User: What surface does this antibody Fv cover on its target, a DNA-binding response regulator from an unclassified Pseudomonas, or possibly one domain of it?

Target: MQEREHTRKRPGRTTPREFEVLKLVLLGYSNKDIAQQLGISDYTARDHVSALLKKNQVKNRAQLIALHVSGSRKKKLEHPYI

Starting Fv: VH: QVQLQESGPGLVKPSETLSLTCTVSGGSVSAKYNYWGWIRQPPGKGLEWIGSIDSSRSTNYNPSLKSRVTISVDTSKNQFSLKMNSMTAADTAVYYCARLIGQVPGGILNPLTLGIDYWGQGTLVTVSS VL: QSALTQPPSVSGAPGQRVAISCTGSSALINGDTLVHWYQQLPRTAPKLLIYGEFLRDSGVPDRFSGSQSGTSASLVITGLQPEDEADYFCQSVDSSTLVTVFGTGTKVTVL

Here is the predicted structure of the unmutated complex.
């Protein structure tokens, strides 16, 4: 049972470690790359990303990135080909 | 959690070679999309980028220093190093090691961004006879 | 060669707003090249303040903000505090050479 989502209704501020993880998420790093960058396990990196998703009230990494990046900084479709 | 510490001599004679080492803890010099760099700051002056090396050992040097500079990595010790030949009094500065972090190719942020998210505390190198 | 130019100094009273400009060529500042900012307190190493134009690093108060337009970037400090007295450097990567370039630096003085 995934109990953490329903029982954790406190305002969480982003910890220093979570800011480090957020920075790597915004730069496109996978959980494995984050783990290598920070010298932590893949499992621990996944937990940090999950905590960021909860604290920012978003469903996935793409929404997390979009929340923190203005539209002018997102990669634009140069030439969508049909 | 990543920490960087410079080590090496604080005094170098003119014409000799400076050799500095940066020890990395809390991370790996082999990490993808990381660049390990050296920056210097003459007393009372601004910051000058010296160069960097990545996990594939590709280097990128300041063109004005390129002929005198070698940056290398020792993965077994989790260290990277700077050698600078033919030191003169103009090379007296605080030397910083640093991690430059780049974007993963194909990421949402555009373009490739090389910010310096960790700095060593710096080591003063004086060039004097 | 390519340079990022900053005013040598700016000053303000506590509580006021100061802005630091960083200007360069289109190879140094453009829509594809993001500017970073560093704070250097007296006799200490620089530390990352703003990355990717406007993103604050860990522990940076929200009174610091960054923006960029055209070939210019700006760091704004609102509600100026005595501890903000430091040197501030912008930085980018030359898009043609991939060489890292620092701005000339700005001393912020709190009156």
């Amino acid at each position: 049972m995934q109990e953490r989502e329903h029982t954790r209704k406190r305002p969480g501020r982003t910890t220093p470690r979570e800011f480090e993880v957020l920075k790597l998420v915004l730069l496109g790093y996978s959980n494995k790359d984050i783990a290598q960058q920070l010298g932590i396990s893949d499992y621990t990196a996944r937990d940090h990303v999950s905590a960021l998703l909860k604290k920012n009230q978003v469903k996935n990494r793409a929404q997390l990135i979009a929340l923190h990046v203005s539209g002018s900084r997102k990669k634009k479709l140069e030439h969508p080909y049909i | 959690q990543v920490q960087l510490q410079e080590s090496g001599p604080g005094l170098v004679k003119p014409s000799e070679t400076l050799s500095l080492t940066c020890t990395v803890s809390g991370g790996s010099v082999s990490a993808k999309y990381n660049y390990w760099g050296w920056i210097r700051q003459p007393p009372g002056k601004g910051l000058e980028w010296i160069g960097s090396i990545d996990s594939s050992r590709s280097t990128n040097y300041n063109p004005s220093l390129k002929s005198r500079v070698t940056i290398s990595v020792d993965t077994s010790k989790n260290q990277f190093s700077l050698k600078m030949n033919s030191m003169t009094a103009a090379d007296t500065a605080v030397y910083y090691c640093a991690r430059l972090i780049g974007q993963v190719p194909g990421g949402i942020l555009n373009p490739l961004t090389l910010g310096i998210d960790y700095w060593g505390q710096g080591t003063l190198v004086t060039v004097s006879s | 060669q390519s340079a990022l130019t900053q005013p040598p100094s700016v000053s303000g009273a506590p509580g006021q707003r100061v802005a630091i400009s960083c200007t360069g060529s289109s190879a140094l500042i453009n829509g594809d090249t993001l500017v970073h900012w560093y704070q250097q307190l007296p006799r200490t190493a620089p530390k990352l303040l703003i990355y990717g134009e406007f993103l604050r690093d860990s522990g940076v108060p929200d009174r610091f903000s960054g923006s960029q337009s055209g070939t210019s970037a700006s760091l704004v400090i609102t509600g100026l505090q005595p501890e903000d007295e430091a040197d501030y450097f912008c930085q980018s990567v030359d898009s043609s050479t991939l060489v890292t370039v620092f701005g000339t630096g700005t001393k912020v003085t709190v009156l």

Expert: It covers a largely hydrophobic helical face bearing Phe19, Leu26 and Leu27, the adjoining loop at Tyr29, and a patch around His68 and Val69. Lys23, Gln37 and Arg73 offer polar partners. All structures and outcomes here are model predictions, untested by experiment. Binder residues are marked HC or LC for heavy or light chain, unmarked residues are the target's, and numbering is sequential along each chain.

User: What does HC D117N do in CDR-H3?

Expert: Computed binding goes down. HC Asp117 forms a salt bridge with Lys23, and the mutant has no reliable pose. Asparagine is similar in size but neutral, so the charge probably matters.

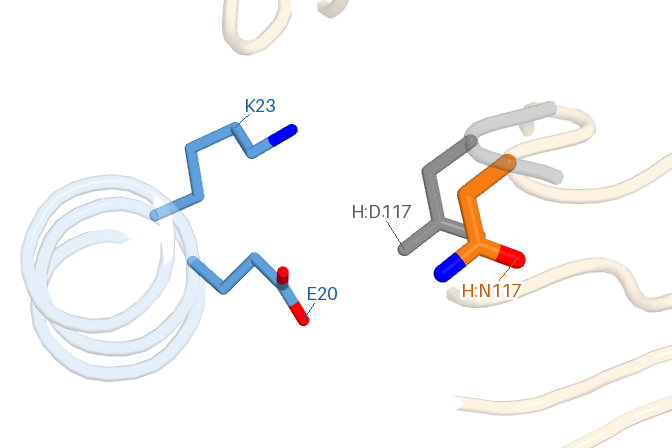
HC D117N near Glu20 and Lys23, with the old side chain gray, the new one orange and target residues blue. These views use one predicted model apiece and draw its polar contacts as dashes; some don't hold up in repeat predictions, and the text doesn't count them.

User: And HC G26F, in CDR-H1?

Expert: Computed binding is about unchanged, so the starting Fv remains the working design. The glycine only grazes Gln37, and the mutant's pose is too uncertain to show a role for the ring.

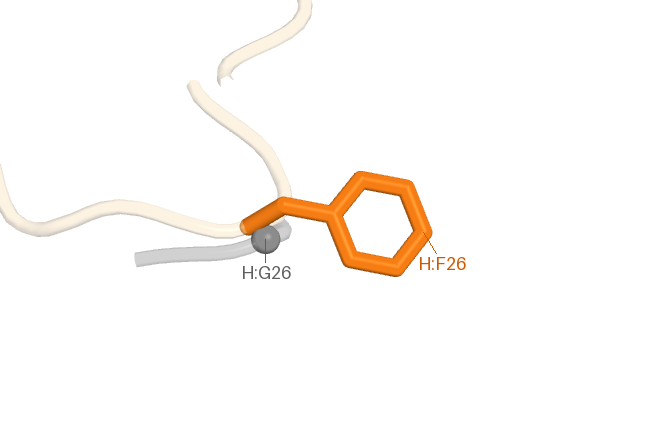
HC G26F, with no target residue close enough to draw.

User: What about HC G102Y/G107F, both in CDR-H3?

Expert: The pair is computed to be unfavorable. HC Gly102 hydrogen-bonds to Tyr29 through its backbone, while HC Gly107 has no lasting contact. No dependable pose emerges. Either ring might crowd or reshape the loop.

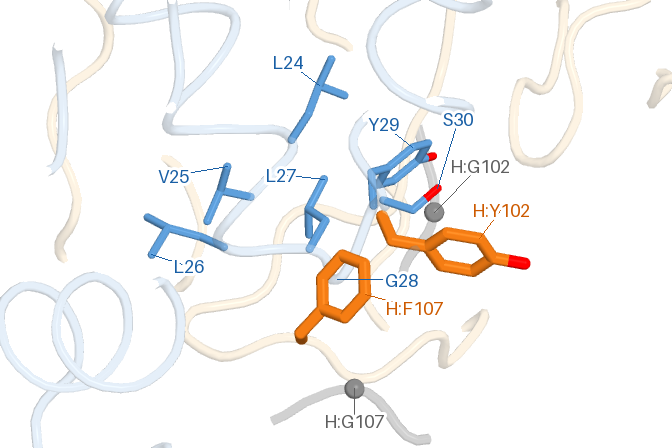
HC G102Y/G107F overlaid on the earlier pose, beside target residues Leu24 through Ser30.

User: How does HC K32R fare in CDR-H1?

Expert: Computed binding holds roughly level, and the substitution is not kept. Arginine retains the backbone hydrogen bond to Gln37 and adds a salt bridge with Asp33, but HC Leu109 loses contact with Leu26, perhaps offsetting the gain.

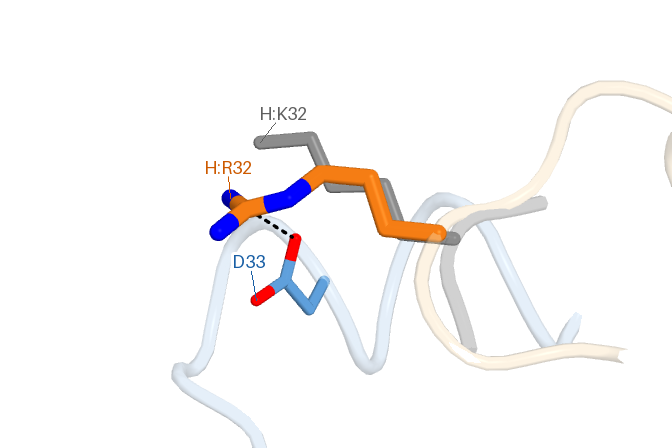
HC K32R beside Asp33.

User: And HC D117K?

Expert: This mutant is computed to be unfavorable and lacks a trustworthy pose. A positive charge replaces the partner of Lys23. Together with the asparagine result, that suggests the starting pose prefers an acid here.

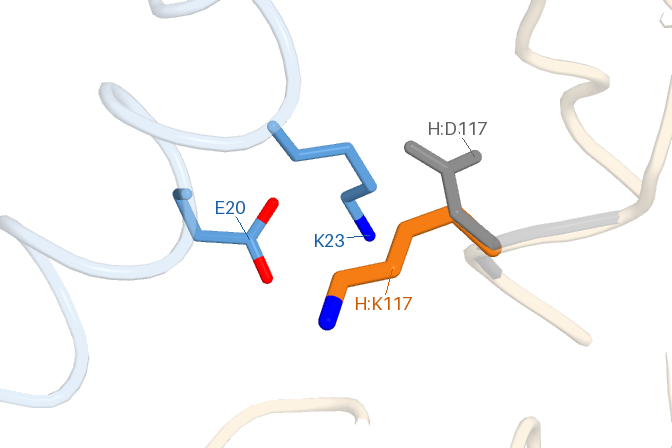
HC D117K overlaid on the earlier pose, near Glu20 and Lys23.

User: What happens with HC A31N/Y33W/L109Y/D117Q, across CDR-H1 and CDR-H3?

Expert: Computed binding goes down, with the pose unresolved. Originally HC Ala31 skims Gln37, HC Tyr33 rests on Tyr29, and HC Leu109 lies against Leu26 and Val69. Losing the HC Asp117 charge again could suffice, though the larger side chains may contribute.

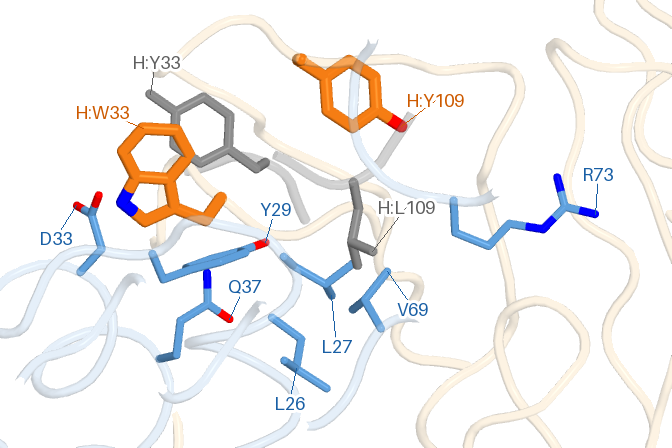
HC Y33W/L109Y overlaid on the earlier pose, with Leu26, Tyr29, Asp33 and Val69.

User: What about HC N34Q/P111L together with LC Y51Q/F54S?

Expert: Computed binding goes up, making this the working design. In CDR-H1, HC Gln34 keeps the hydrogen bond to Gln37 and adds packing. In CDR-H3, HC Leu111 meets Arg73, where proline had no stable contact.

The framework residue LC Tyr51 only leaned on Lys23, whereas glutamine also bonds to its backbone and touches Leu27. In CDR-L2, serine trades the ring's contacts with His68, Val69 and Arg73 for a hydrogen bond to the His68 backbone. Exposed backbone plausibly suits these polar side chains. The pose also shifts, costing hydrogen bonds from HC Arg99 to Gln37 and HC Val104 to Leu27, and no substitution can be credited alone.

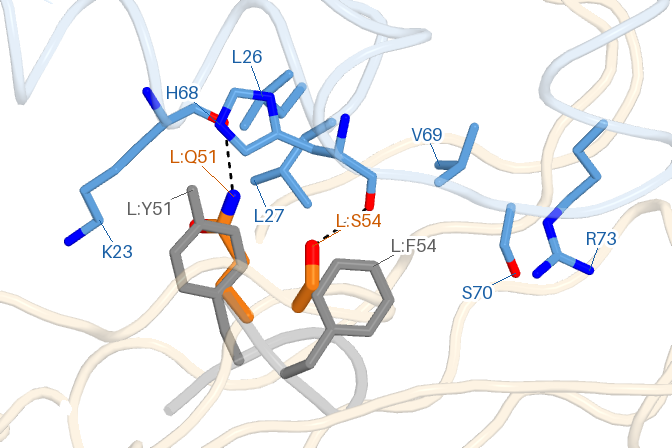
LC Y51Q/F54S with Lys23, Leu27, His68, Val69 and Arg73.

User: Next, HC Y33S with LC R56I?

Expert: The combination is computed to be unfavorable. Serine keeps the Tyr29 contacts but loses tyrosine's packing on Asp33. In CDR-L2, isoleucine reaches Leu22, Lys23 and Leu26, where arginine only brushed Phe19. However, LC Asn30 and LC Glu53 lose their bonds to Arg73, which may outweigh the new packing.

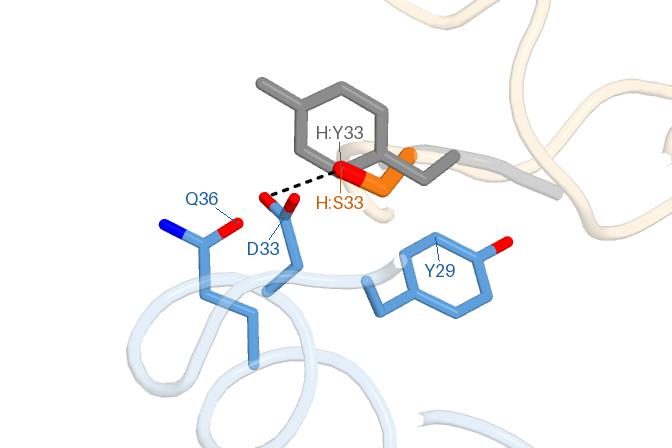
HC Y33S beside Tyr29, Asp33 and Gln36.

User: And HC Q34N with LC L55F?

Expert: Computed binding goes up, and both enter the working design. The restored HC Asn34 still hydrogen-bonds to Gln37, with less packing. In CDR-L2, phenylalanine keeps leucine's contacts with Phe19, Lys23 and Leu26 and adds Leu22 and His68. The ring seems to fill this hydrophobic patch better, although its effect is not isolated.

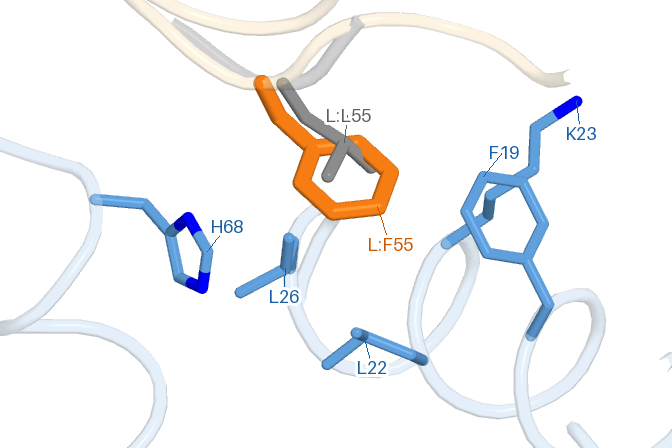
LC L55F among Phe19, Leu22, Lys23, Leu26 and His68.

User: What does HC G115I do in CDR-H3?

Expert: Computed binding goes down sharply. Isoleucine reaches Leu27, where glycine made no consistent contact, but HC Tyr33 and HC Gly102 lose their hydrogen bonds to Tyr29, and LC Gln51 loses its bond to Lys23. The added bulk probably displaces its neighbors, and new contacts elsewhere do not compensate.

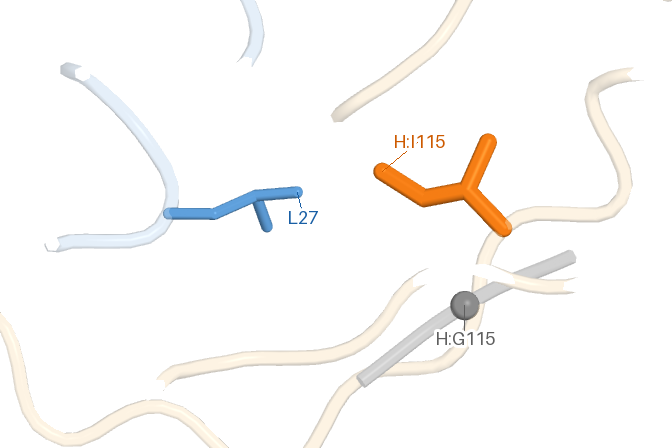
HC G115I beside Leu27.

User: How about HC N34L with LC G31A?

Expert: This is computed to be strongly unfavorable, with no convincing pose. Leucine cannot make the side-chain hydrogen bond to Gln37 that asparagine and glutamine both offer. Alanine might also strain CDR-L1, where glycine lightly touches Ser72, Arg73 and Lys76.

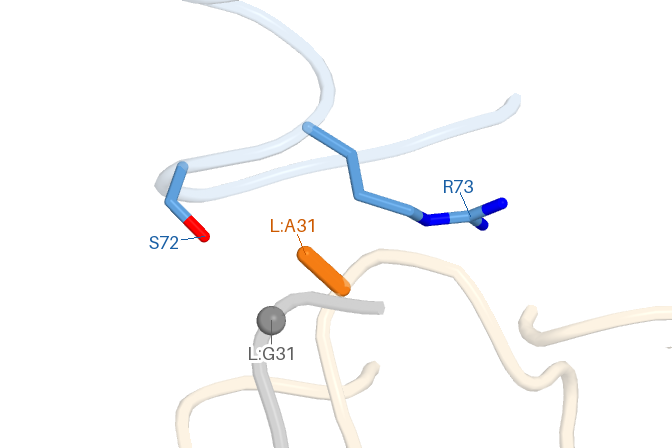
LC G31A near Ser72 and Arg73.

User: And LC E53V, in CDR-L2?

Expert: Computed binding goes down steeply. Glutamate packs against Val69, hydrogen-bonds to the side chain and backbone of Ser70, and pairs with Arg73. Valine, short and nonpolar, hardly reaches the latter two, and the LC Asp57 salt bridge to Lys23 also disappears. Losing this polar network is the likely cause.

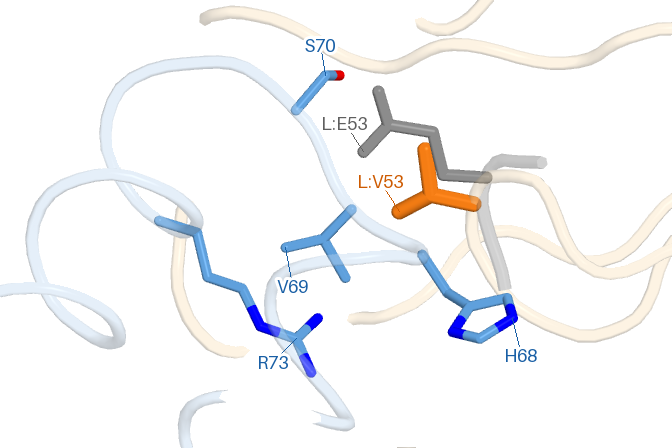
LC E53V with His68, Val69, Ser70 and Arg73.

User: What comes of HC K32D/G102I/L109Y with LC F55L?

Expert: The set is computed to be highly unfavorable, and its pose is uncertain. It removes the LC Phe55 ring, adds bulk where HC Gly102 bonds to Tyr29, and enlarges HC Leu109, which lies against Gly28, Ile65 and Leu77. It also makes acidic a position that skirts Gln36 and Gln37. These effects cannot be separated.

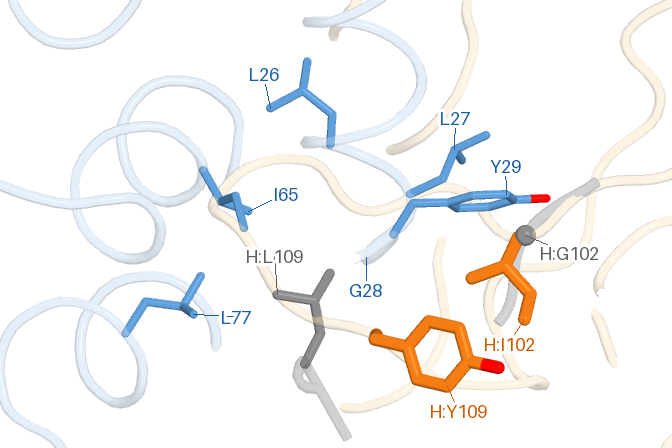
HC G102I/L109Y overlaid on the earlier pose, with Gly28, Tyr29, Ile65 and Leu77.

User: What about HC Y33I?

Expert: It is computed to be favorable and joins the working design. Isoleucine keeps the backbone hydrogen bond to Tyr29 and the packing on Tyr29 and Asp33, and adds Gln37. HC Ile101 also gains contact with Leu24 and Tyr29. A compact, branched side chain may let both loops settle closer, while covering more than serine does.

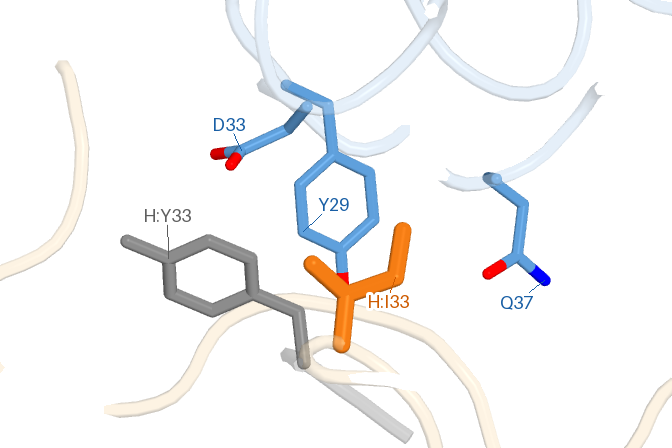
HC Y33I with Tyr29, Asp33 and Gln37.

User: And HC T113S with LC Q51D/E53W/S54G?

Expert: Computed binding goes down by a wide margin. In CDR-H3, serine loses threonine's packing and hydrogen bond at Leu27. LC Asp51 no longer bonds to the Lys23 backbone. LC Trp53 lies on Leu26 and Val69 but forfeits the bonds to Ser70 and Arg73, and LC Gly54 bonds to Arg8 instead of His68 as the pose moves. Several polar anchors vanish together, which likely explains the drop.

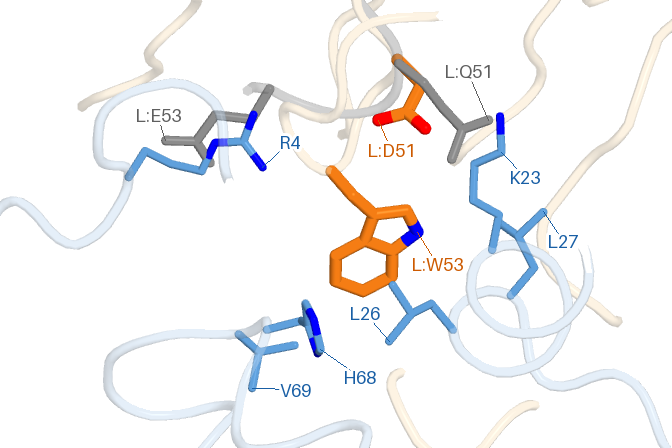
LC Q51D/E53W near Lys23, Leu26 and Val69, with the old binder overlaid on the new pose.

User: How does HC G102I with LC D57L fare?

Expert: The pair is computed to be very unfavorable and yields no reliable pose. Leucine cannot replace the CDR-L2 aspartate's salt bridge with Lys23, and isoleucine may crowd the backbone contact of HC Gly102 with Tyr29. Either could be responsible.

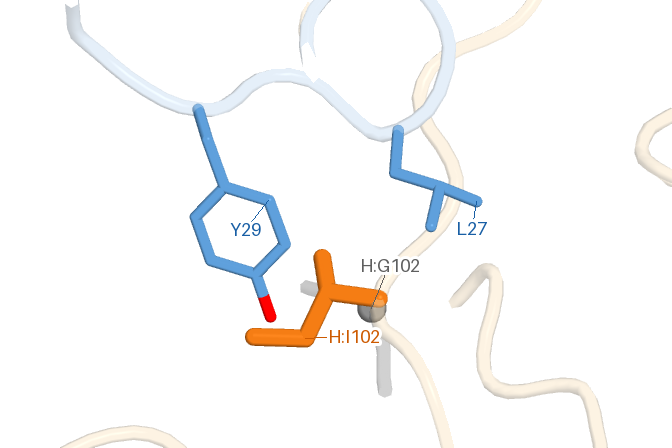
HC G102I overlaid on the earlier pose, beside Leu27 and Tyr29.

User: Which design is best overall, and what does this target want?

Expert: The best carries HC Y33I/P111L and LC Y51Q/F54S/L55F. Its computed binding is far above the start's, and its interface is confidently predicted.

Final Fv: VH: QVQLQESGPGLVKPSETLSLTCTVSGGSVSAKINYWGWIRQPPGKGLEWIGSIDSSRSTNYNPSLKSRVTISVDTSKNQFSLKMNSMTAADTAVYYCARLIGQVPGGILNLLTLGIDYWGQGTLVTVSS VL: QSALTQPPSVSGAPGQRVAISCTGSSALINGDTLVHWYQQLPRTAPKLLIQGESFRDSGVPDRFSGSQSGTSASLVITGLQPEDEADYFCQSVDSSTLVTVFGTGTKVTVL

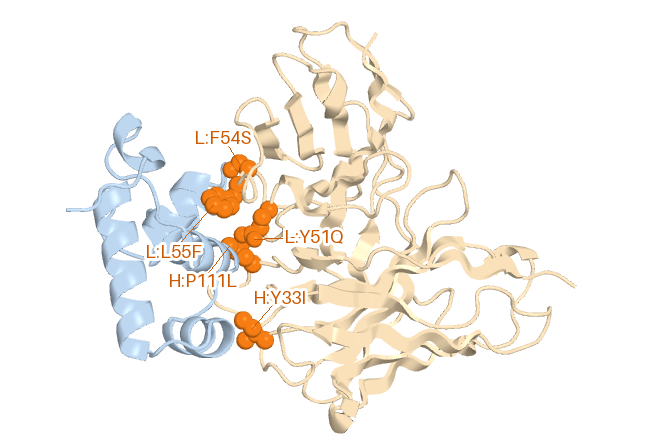
The final complex, with the target pale blue, the binder pale orange and side chains differing from the start as orange spheres.

The predictions favor acids facing the target's basic residues, most clearly LC Glu53 at Ser70 and Arg73. Lys23 pairs with LC Asp57, and in the starting pose also with HC Asp117. They favor hydrophobic packing from HC Ile33 and HC Ile101 around Tyr29 and, on evidence from combined substitutions, LC Phe55 across Phe19, Leu22 and Leu26 and HC Leu111 against Arg73. Hydrogen-bonding side chains appear to suit the remaining anchors: HC Asn34 at Gln37, and HC Thr113, LC Gln51 and LC Ser54 at the backbones of Leu27, Lys23 and His68.

They disfavor removing those acids or adding bulk at HC Gly115, and probably at HC Gly102, although that glycine is never changed alone. Extra hydrophobic contact is not predicted to help when it costs the polar network around it.